# Nanobody replacements at a loop of L-rhamnose mutarotase

A leucine in a loop flanked by prolines is the landmark of this site on L-rhamnose mutarotase from Sphingomonas. The binder was a nanobody, numbered sequentially along its chain. All structures and outcomes here came from prediction, and none from experiment.

Target: MTRALFALDLDNDPELIAAYEARHAPGSVWPEIVHDIRQRGYREMEIWRVANRLVMLAEIVPEGLTPSAPELQPIIDQWESEMDAYQRPIASGSPKWLPMTRIFALDEQPAA

Starting nanobody: EVQLVESGGGLVQAGGSLRLSCVASGIALNDLGMAWYRQPPGNERDWVATINDDGTNYADSVKGRFTVSRDNAKNTLYLQMNSLEPEDTATYYCWDSLFSIWGQGTLVTVSS

Predicted structure:
């Protein structure tokens, strides 16, 4: 099981932030997108927000991620295009969801 | 621009060996998962091998003959293919899980 964290910003507009959250409420994400997430090997996925900053926490099966099924790609592209209205990527030339570096782990510290 | 470029394909006799390379540019090799896939002529793309933080995994048809590895200093993913069989004839692709992108492919032809 691999834990991964990602960051992404939203436009800092309270109405767009609220709309983005509504798009991710239970039952609001398109079923094909949820199916794609699961079939790719995400066992768990949560998105958390503070101000206009999102953090996605994901747990990935030990086998690792697989590519999306080709027949799903058109609806994935459409969903991502609609999400562009809300999102402001933190860095240009990188994925929208920027992977985070873990800089501290308590379990890696000597016993005290 | 983020790009994966495969090389090292060619014509080889059964029982021979090849080493494929996948050079990443615009992105460092990612720890979430990199993979090799292959597409035999007239068939679908099949999974070959994966490398991630948890280790390596192989399709049953290539276990013991193929080895995936990475060289972070050269930003390169490798596939060492030994004891090649005619059934290994395919276009080989590398895949990056972070960007969900494919390389252009490198053709491997194994003659009897």
């Amino acid at each position: 099981m691999t834990r991964a964290l990602f960051a992404l910003d939203l436009d800092n507009d309270p109405e767009l932030i609220a709309a983005y959250e509504a798009r991710h409420a239970p039952g609001s994400v398109w079923p094909e997108i949820v199916h794609d997430i699961r079939q790719r090997g995400y066992r768990e996925m949560e998105i958390w927000r503070v101000a206009n900053r999102l953090v996605m926490l994901a747990e990935i099966v030990p086998e690792g991620l697989t590519p999306s099924a080709p027949e799903l790609q058109p609806i994935i592209d459409q969903w991502e295009s609609e999400m562009d209205a809300y999102q402001r990527p933190i860095a240009s030339g990188s994925p929208k969801w920027l992977p985070m570096t873990r800089i501290f782990a308590l379990d890696e510290q000597p016993a005290a | 621009e983020v790009q994966l470029v495969e090389s090292g394909g060619g014509l080889v006799q059964a029982g021979g060996s090849l080493r494929l390379s996948c050079v990443a540019s615009g992105i460092a090799l990612n720890d979430l998962g990199m993979a090799w896939y292959r597409q035999p002529p007239g068939n679908e793309r099949d999974w070959v091998a994966t490398i991630n933080d948890d280790g390596t995994n192989y399709a049953d048809s290539v276990k013991g003959r193929f080895t995936v590895s990475r060289d972070n200093a050269k930003n390169t993913l490798y596939l060492q293919m030994n004891s090649l069989e005619p059934e290994d004839t395919a276009t080989y692709y590398c895949w990056d899980s972070l960007f969900s992108i494919w390389g252009q492919g490198t053709l491997v032809t194994v003659s009897s």

At the start, the nanobody's Y37, W95, S97 and W102 covered the target's L65 to P67. Its L32 met target F6, its D54 hydrogen-bonded to target T2, and its L98 and F99 reached around target P95. Each variant was compared with the baseline, the best design up to that point.

## L32I, S97F and F99N

Together, L32I, S97F and F99N were predicted to be advantageous and became the baseline. In CDR1, residue 32 moved from target F6 to T2. In CDR3, F97 covered target G64 as well as L65, plausibly because a flat ring can lie close to glycine, while N99 exchanged target S94 and P95 for P99.

The binder's W47 and T50 gained contact with target E63, and T50 hydrogen-bonded to its backbone. Binder D54 lost its bond to target T2, and binder L98 left target P95. No replacement could be credited alone.

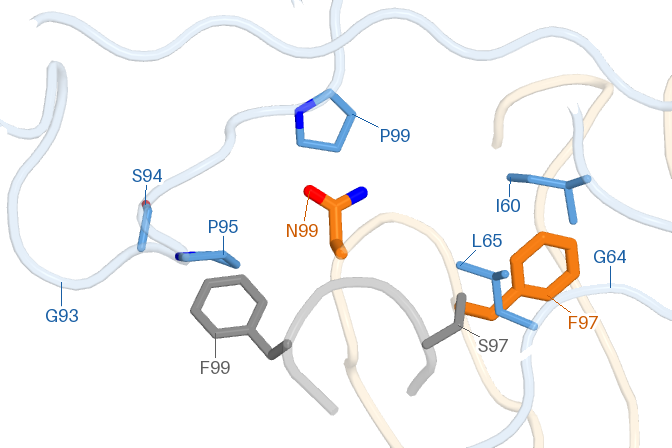
S97F and F99N near target G64, L65, P95 and P99, with old side chains gray, new ones orange and target residues blue. Throughout, dashed lines are the polar contacts of just the one model drawn; some don't hold up in repeat predictions, and the text doesn't count them.

## I32L, M34S and T56E

Computed binding went down sharply with I32L, M34S and T56E. In CDR1, I32 had rested against target T2, but neither M34 nor CDR2's T56 had a lasting target contact. The variant could not be placed reliably. Shrinking M34 may have weakened support for CDR1, though the contacts could not show this.

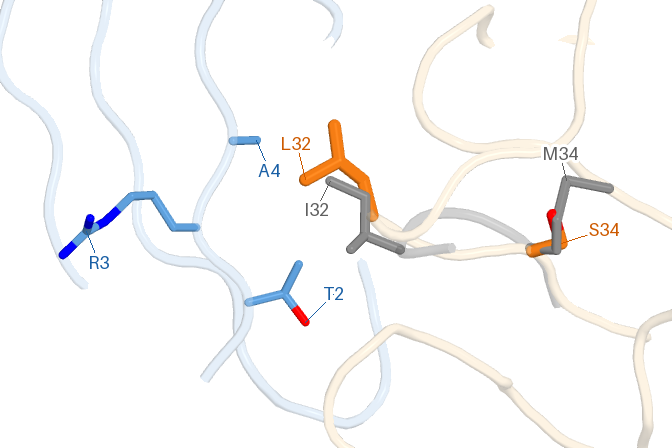
I32L and M34S, overlaid on the baseline pose, near target T2, R3 and A4.

## A28T, M34N and F97Q

The calculation strongly disfavored A28T, M34N and F97Q. Of the three original residues, only CDR3's F97 had steadily touched the target, at G64 and L65. No dependable pose emerged. Polar glutamine was probably a poor cover for that patch, but the two CDR1 replacements could also have contributed.

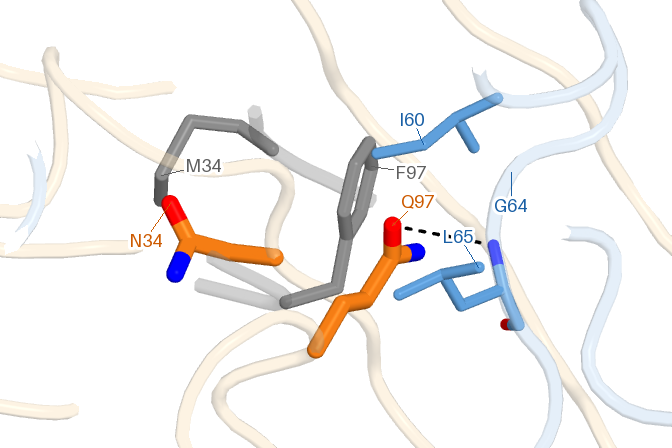
F97Q and M34N, with target I60, G64 and L65.

## N57L and N99L

With N57L and N99L, the nanobody was predicted to bind far more weakly. CDR2's N57 had lain against target P62 and hydrogen-bonded to its backbone, while CDR3's N99 had touched target P99. Leucine is similar in size but has no side-chain hydrogen-bonding group, which may explain why the placement became uncertain.

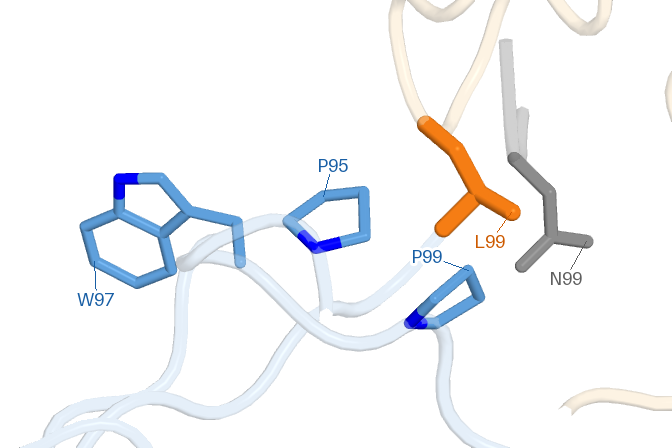
N99L beside target P95, W97 and P99.

## D54W and N57W

The CDR2 pair D54W and N57W was predicted to be very damaging. D54 had only grazed target M1 and T2, whereas N57 had held target P62. No convincing complex formed in the model, perhaps because two bulky rings could not fit while preserving the backbone bond.

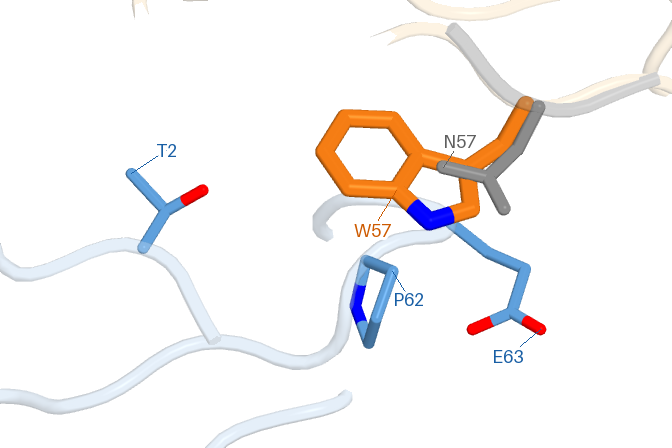
N57W, superimposed on the baseline pose, near target T2, P62 and E63.

## I32K, T50Y and D54F

Combining I32K, T50Y and D54F was predicted to be severely harmful. CDR2's small T50 had touched target E63 and bonded to its backbone, and tyrosine would put its hydroxyl much farther out. Lysine also brought charge to CDR1's contact with target T2, and phenylalanine enlarged the marginal D54. Without a reliable pose, these effects could not be separated.

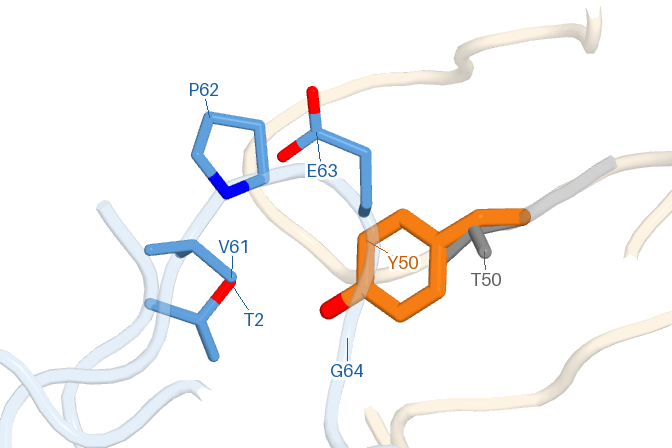
T50Y, overlaid on the baseline pose, beside target V61 to G64.

## N52R, F97I and N99V

A large fall in computed binding followed N52R, F97I and N99V. CDR2's N52 had hydrogen-bonded to target T2, while CDR3's F97 and N99 had covered target G64, L65 and P99. The model settled on no clear arrangement. Arginine may have been too long, and the branched side chains poor substitutes for a ring and an amide.

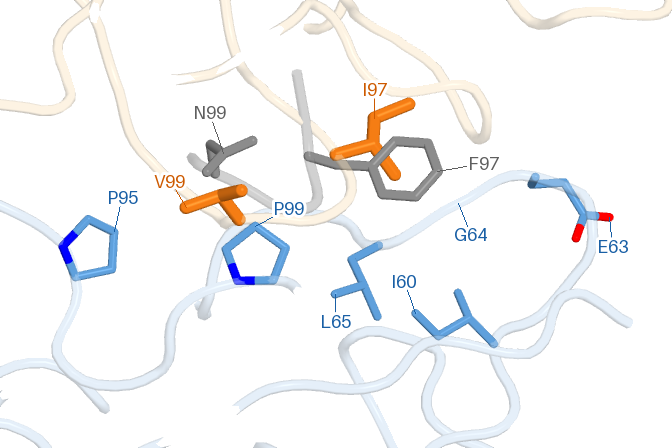
F97I and N99V near target I60, G64, L65 and P99.

## A28S and S100D

A28S and S100D were predicted to be highly advantageous, and both joined the baseline. Neither position, in CDR1 and CDR3 respectively, made steady target contact before or after. The added polarity might have influenced loop shape, but the contacts did not explain the gain.

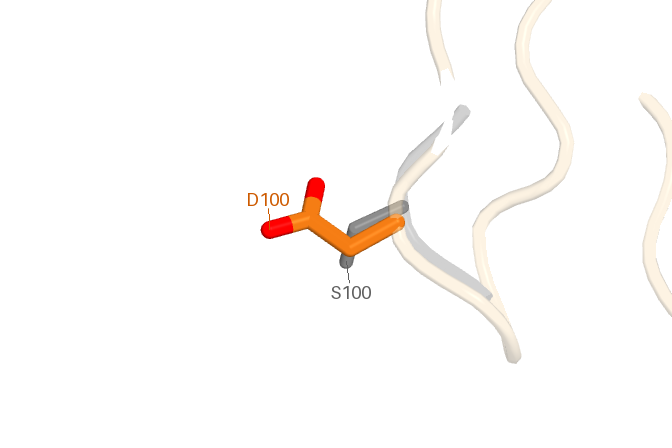
S100D, with no target residue near enough to be shown.

## I32V, D54F and F97Y

The calculation disfavored I32V, D54F and F97Y. The shorter V32 in CDR1 lost target T2. In CDR3, Y97 kept target G64 and L65 but not I60, which F97 reached in this baseline. CDR2's F54 made new packing with target M1, T2 and P62, and binder N52 gained a bond to the P62 backbone.

However, the nanobody's framework residues Y37 and W47 lost their bonds to the backbone of target L65 and E63, respectively, and W47 also lost its packing there. Those losses may have outweighed the additions.

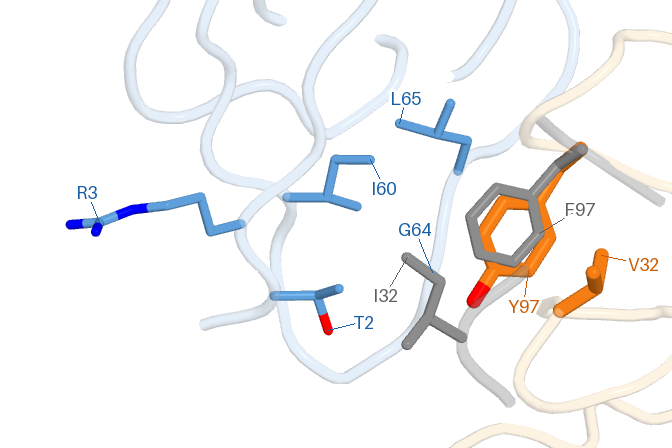
F97Y and I32V, with target T2, I60, G64 and L65.

## I32A and L98F

The variant carrying I32A and L98F was predicted to bind more weakly. CDR3's F98 added target A4 and I60 to leucine's contacts with F6 and P99, while alanine in CDR1 no longer reached target T2. Either the larger ring fitted less well than its contacts suggested, or it could not make up for trimming I32.

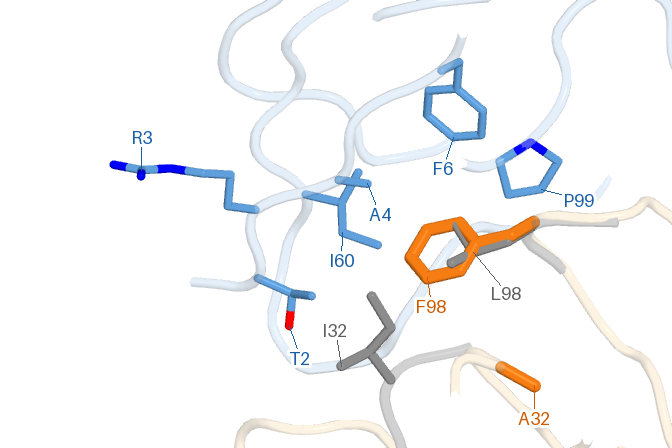
L98F and I32A near target T2, A4, F6, I60 and P99.

## I32W, N52D and L98V

The calculation went heavily against I32W, N52D and L98V. They enlarged CDR1's contact with target T2, removed the side-chain donor from CDR2's partner for T2, and shortened the CDR3 residue facing target F6 and P99. The pose was unresolved, leaving crowding and a lost hydrogen bond as possibilities.

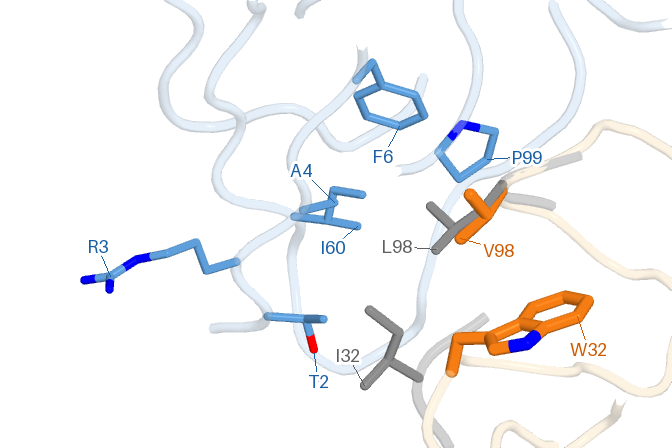
I32W and L98V, superimposed on the baseline pose, near target T2, A4, F6 and P99.

## N57K and L98V

Computed binding dropped steeply with N57K and L98V. CDR2's K57 still touched target P62 but lost the backbone bond. CDR3's V98 retained target F6 and P99, although neighboring binder N99 lost target P99. New bonds from the binder's I32 backbone to target T2 and from its D54 to the target M1 backbone apparently did not compensate.

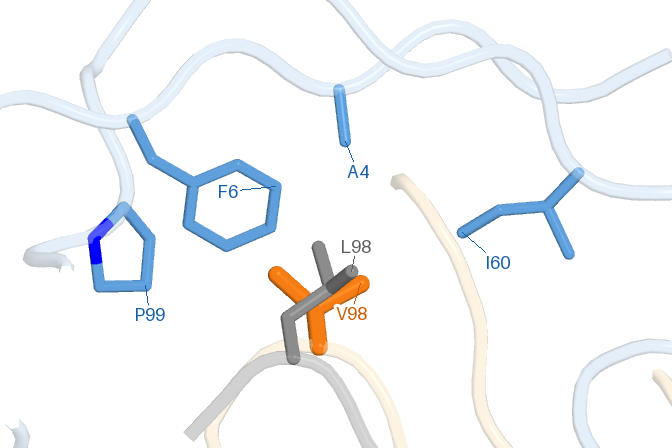
L98V facing target A4, F6, I60 and P99.

## N57R, W95Y and F97Y

N57R, W95Y and F97Y were predicted to do major damage. CDR3's W95 had spanned target L65, T66 and P67, next to F97 on target I60, G64 and L65. No trustworthy pose remained. Tyrosine's smaller ring at 95 may have covered too little, and arginine may have disturbed CDR2's hold on target P62.

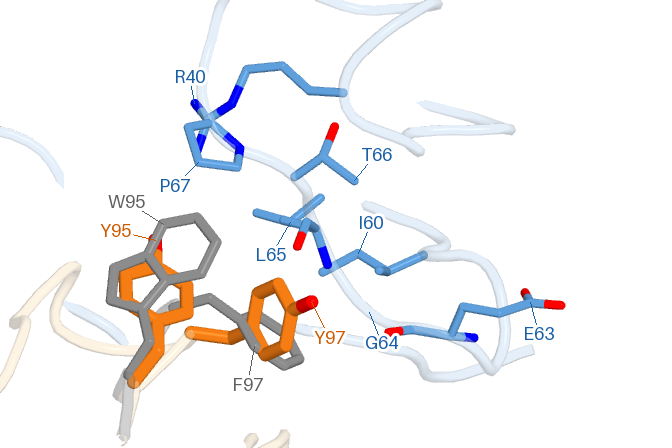
F97Y and W95Y, overlaid on the baseline pose, near target R40, I60 and G64 to P67.

## D54S and N57D

In CDR2, D54S and N57D were predicted to be harmful. Serine, like the aspartate it replaced, only brushed the start of the target chain. D57 lost both the packing and the backbone bond at target P62 and sat near target E63. Aspartate lacks asparagine's donor, and repulsion between the two acids probably added to the cost.

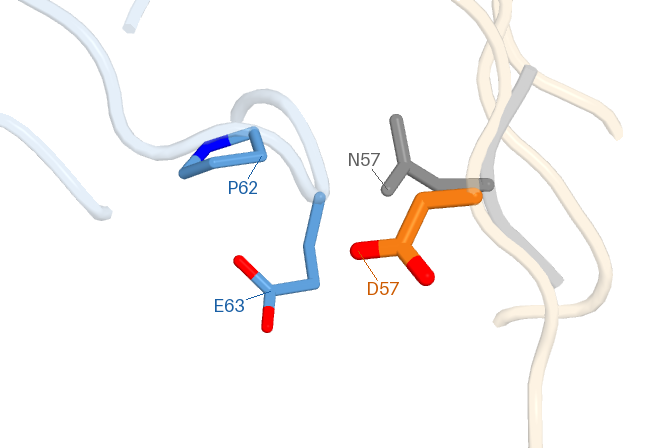
N57D beside target P62 and E63.

## N57K and F97V

Much weaker binding was predicted for N57K and F97V. Here CDR2's K57 kept the backbone bond to target P62 but lost the packing. CDR3's V97 touched only target L65, giving up I60 and G64.

The pose shifted, and binder N99 gained target P95. Binder I32 left target T2, and the framework bonds from Y37 and W47 to the target loop disappeared. This suggested that the ring at 97 helped seat the nanobody, although lysine may have shared responsibility.

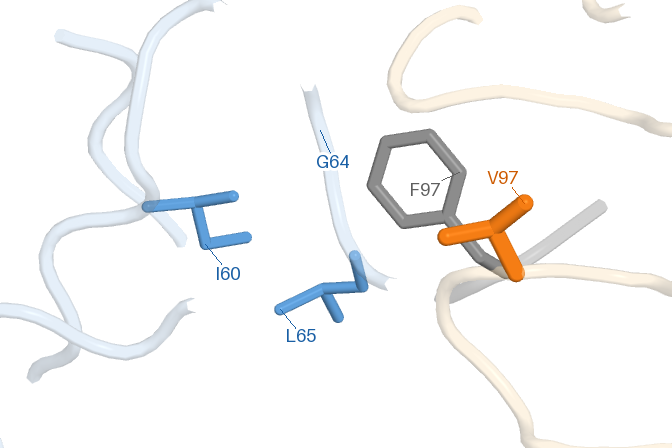
F97V near target I60, G64 and L65.

## F97Y and L98P

The CDR3 pair F97Y and L98P was predicted to be helpful and entered the baseline. Y97 kept target G64 and L65 while losing I60, and P98 preserved leucine's contacts with target F6 and P99. Binder N52 gained a bond to the target P62 backbone, and binder I32 left target T2.

Proline may have stiffened CDR3 while still offering a nonpolar surface. F97Y had also appeared in disfavored variants, so its own contribution remained unclear.

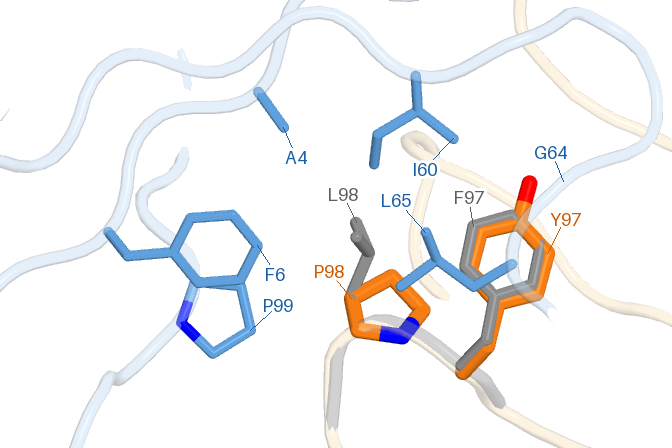
L98P and F97Y, with target F6, I60, G64, L65 and P99.

## I32L and N52G

Computed binding went down greatly with I32L and N52G. In this baseline, CDR1's I32 lay against target A4 and P99, and CDR2's N52 bonded to the target P62 backbone. The variant had no well-defined pose. Glycine removed the bonding side chain and may have loosened CDR2, while leucine's different branching may have altered the packing.

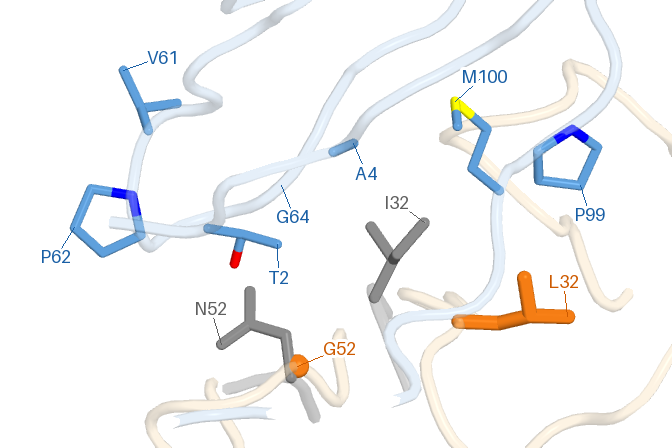
I32L and N52G near target A4, P62 and P99.

## The resulting design

The best design carried A28S, L32I, S97Y, L98P, F99N and S100D. It was strongly favored over the start, and its interface was predicted with confidence.

Final nanobody: EVQLVESGGGLVQAGGSLRLSCVASGISLNDIGMAWYRQPPGNERDWVATINDDGTNYADSVKGRFTVSRDNAKNTLYLQMNSLEPEDTATYYCWDYPNDIWGQGTLVTVSS

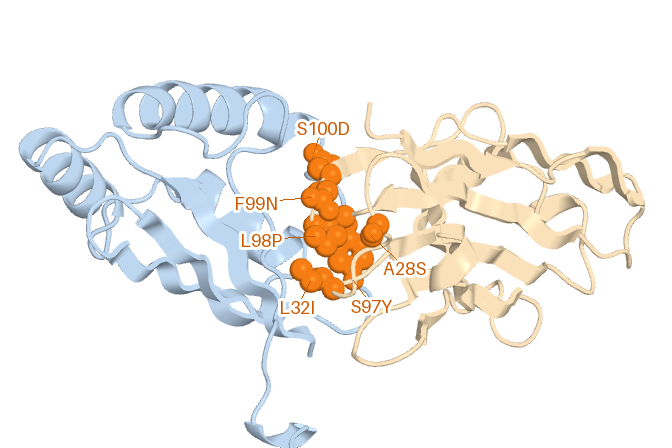
The final complex, with the target pale blue, the nanobody pale orange and side chains that differ from the start as orange spheres.

## What this target wants

The predictions favored short polar side chains along the backbone of the target's P62 to L65 loop: binder N52 and N57 at target P62, and binder T50 at target E63. Binder D54 added bonds to target M1 and T2. Aromatic residues covered the loop, with binder W47 on target E63, Y97 on G64 and L65, W95 across L65 to P67, and Y37 and W102 on P67. Binder Y37 also bonded to the target L65 backbone.

Compact side chains suited the target's A4, F6 and P99 patch, where the binder placed I32, P98 and N99. Its S28 and D100 were favored together without a visible contact.

The calculations argued against losing the ring at binder position 97, enlarging T50, or replacing I32, N52 or N57, including with an acid near target E63. Added bulk at binder 54 or 98 made more contacts without improving predicted binding. Because every variant combined replacements, these preferences rested on combinations rather than isolated tests.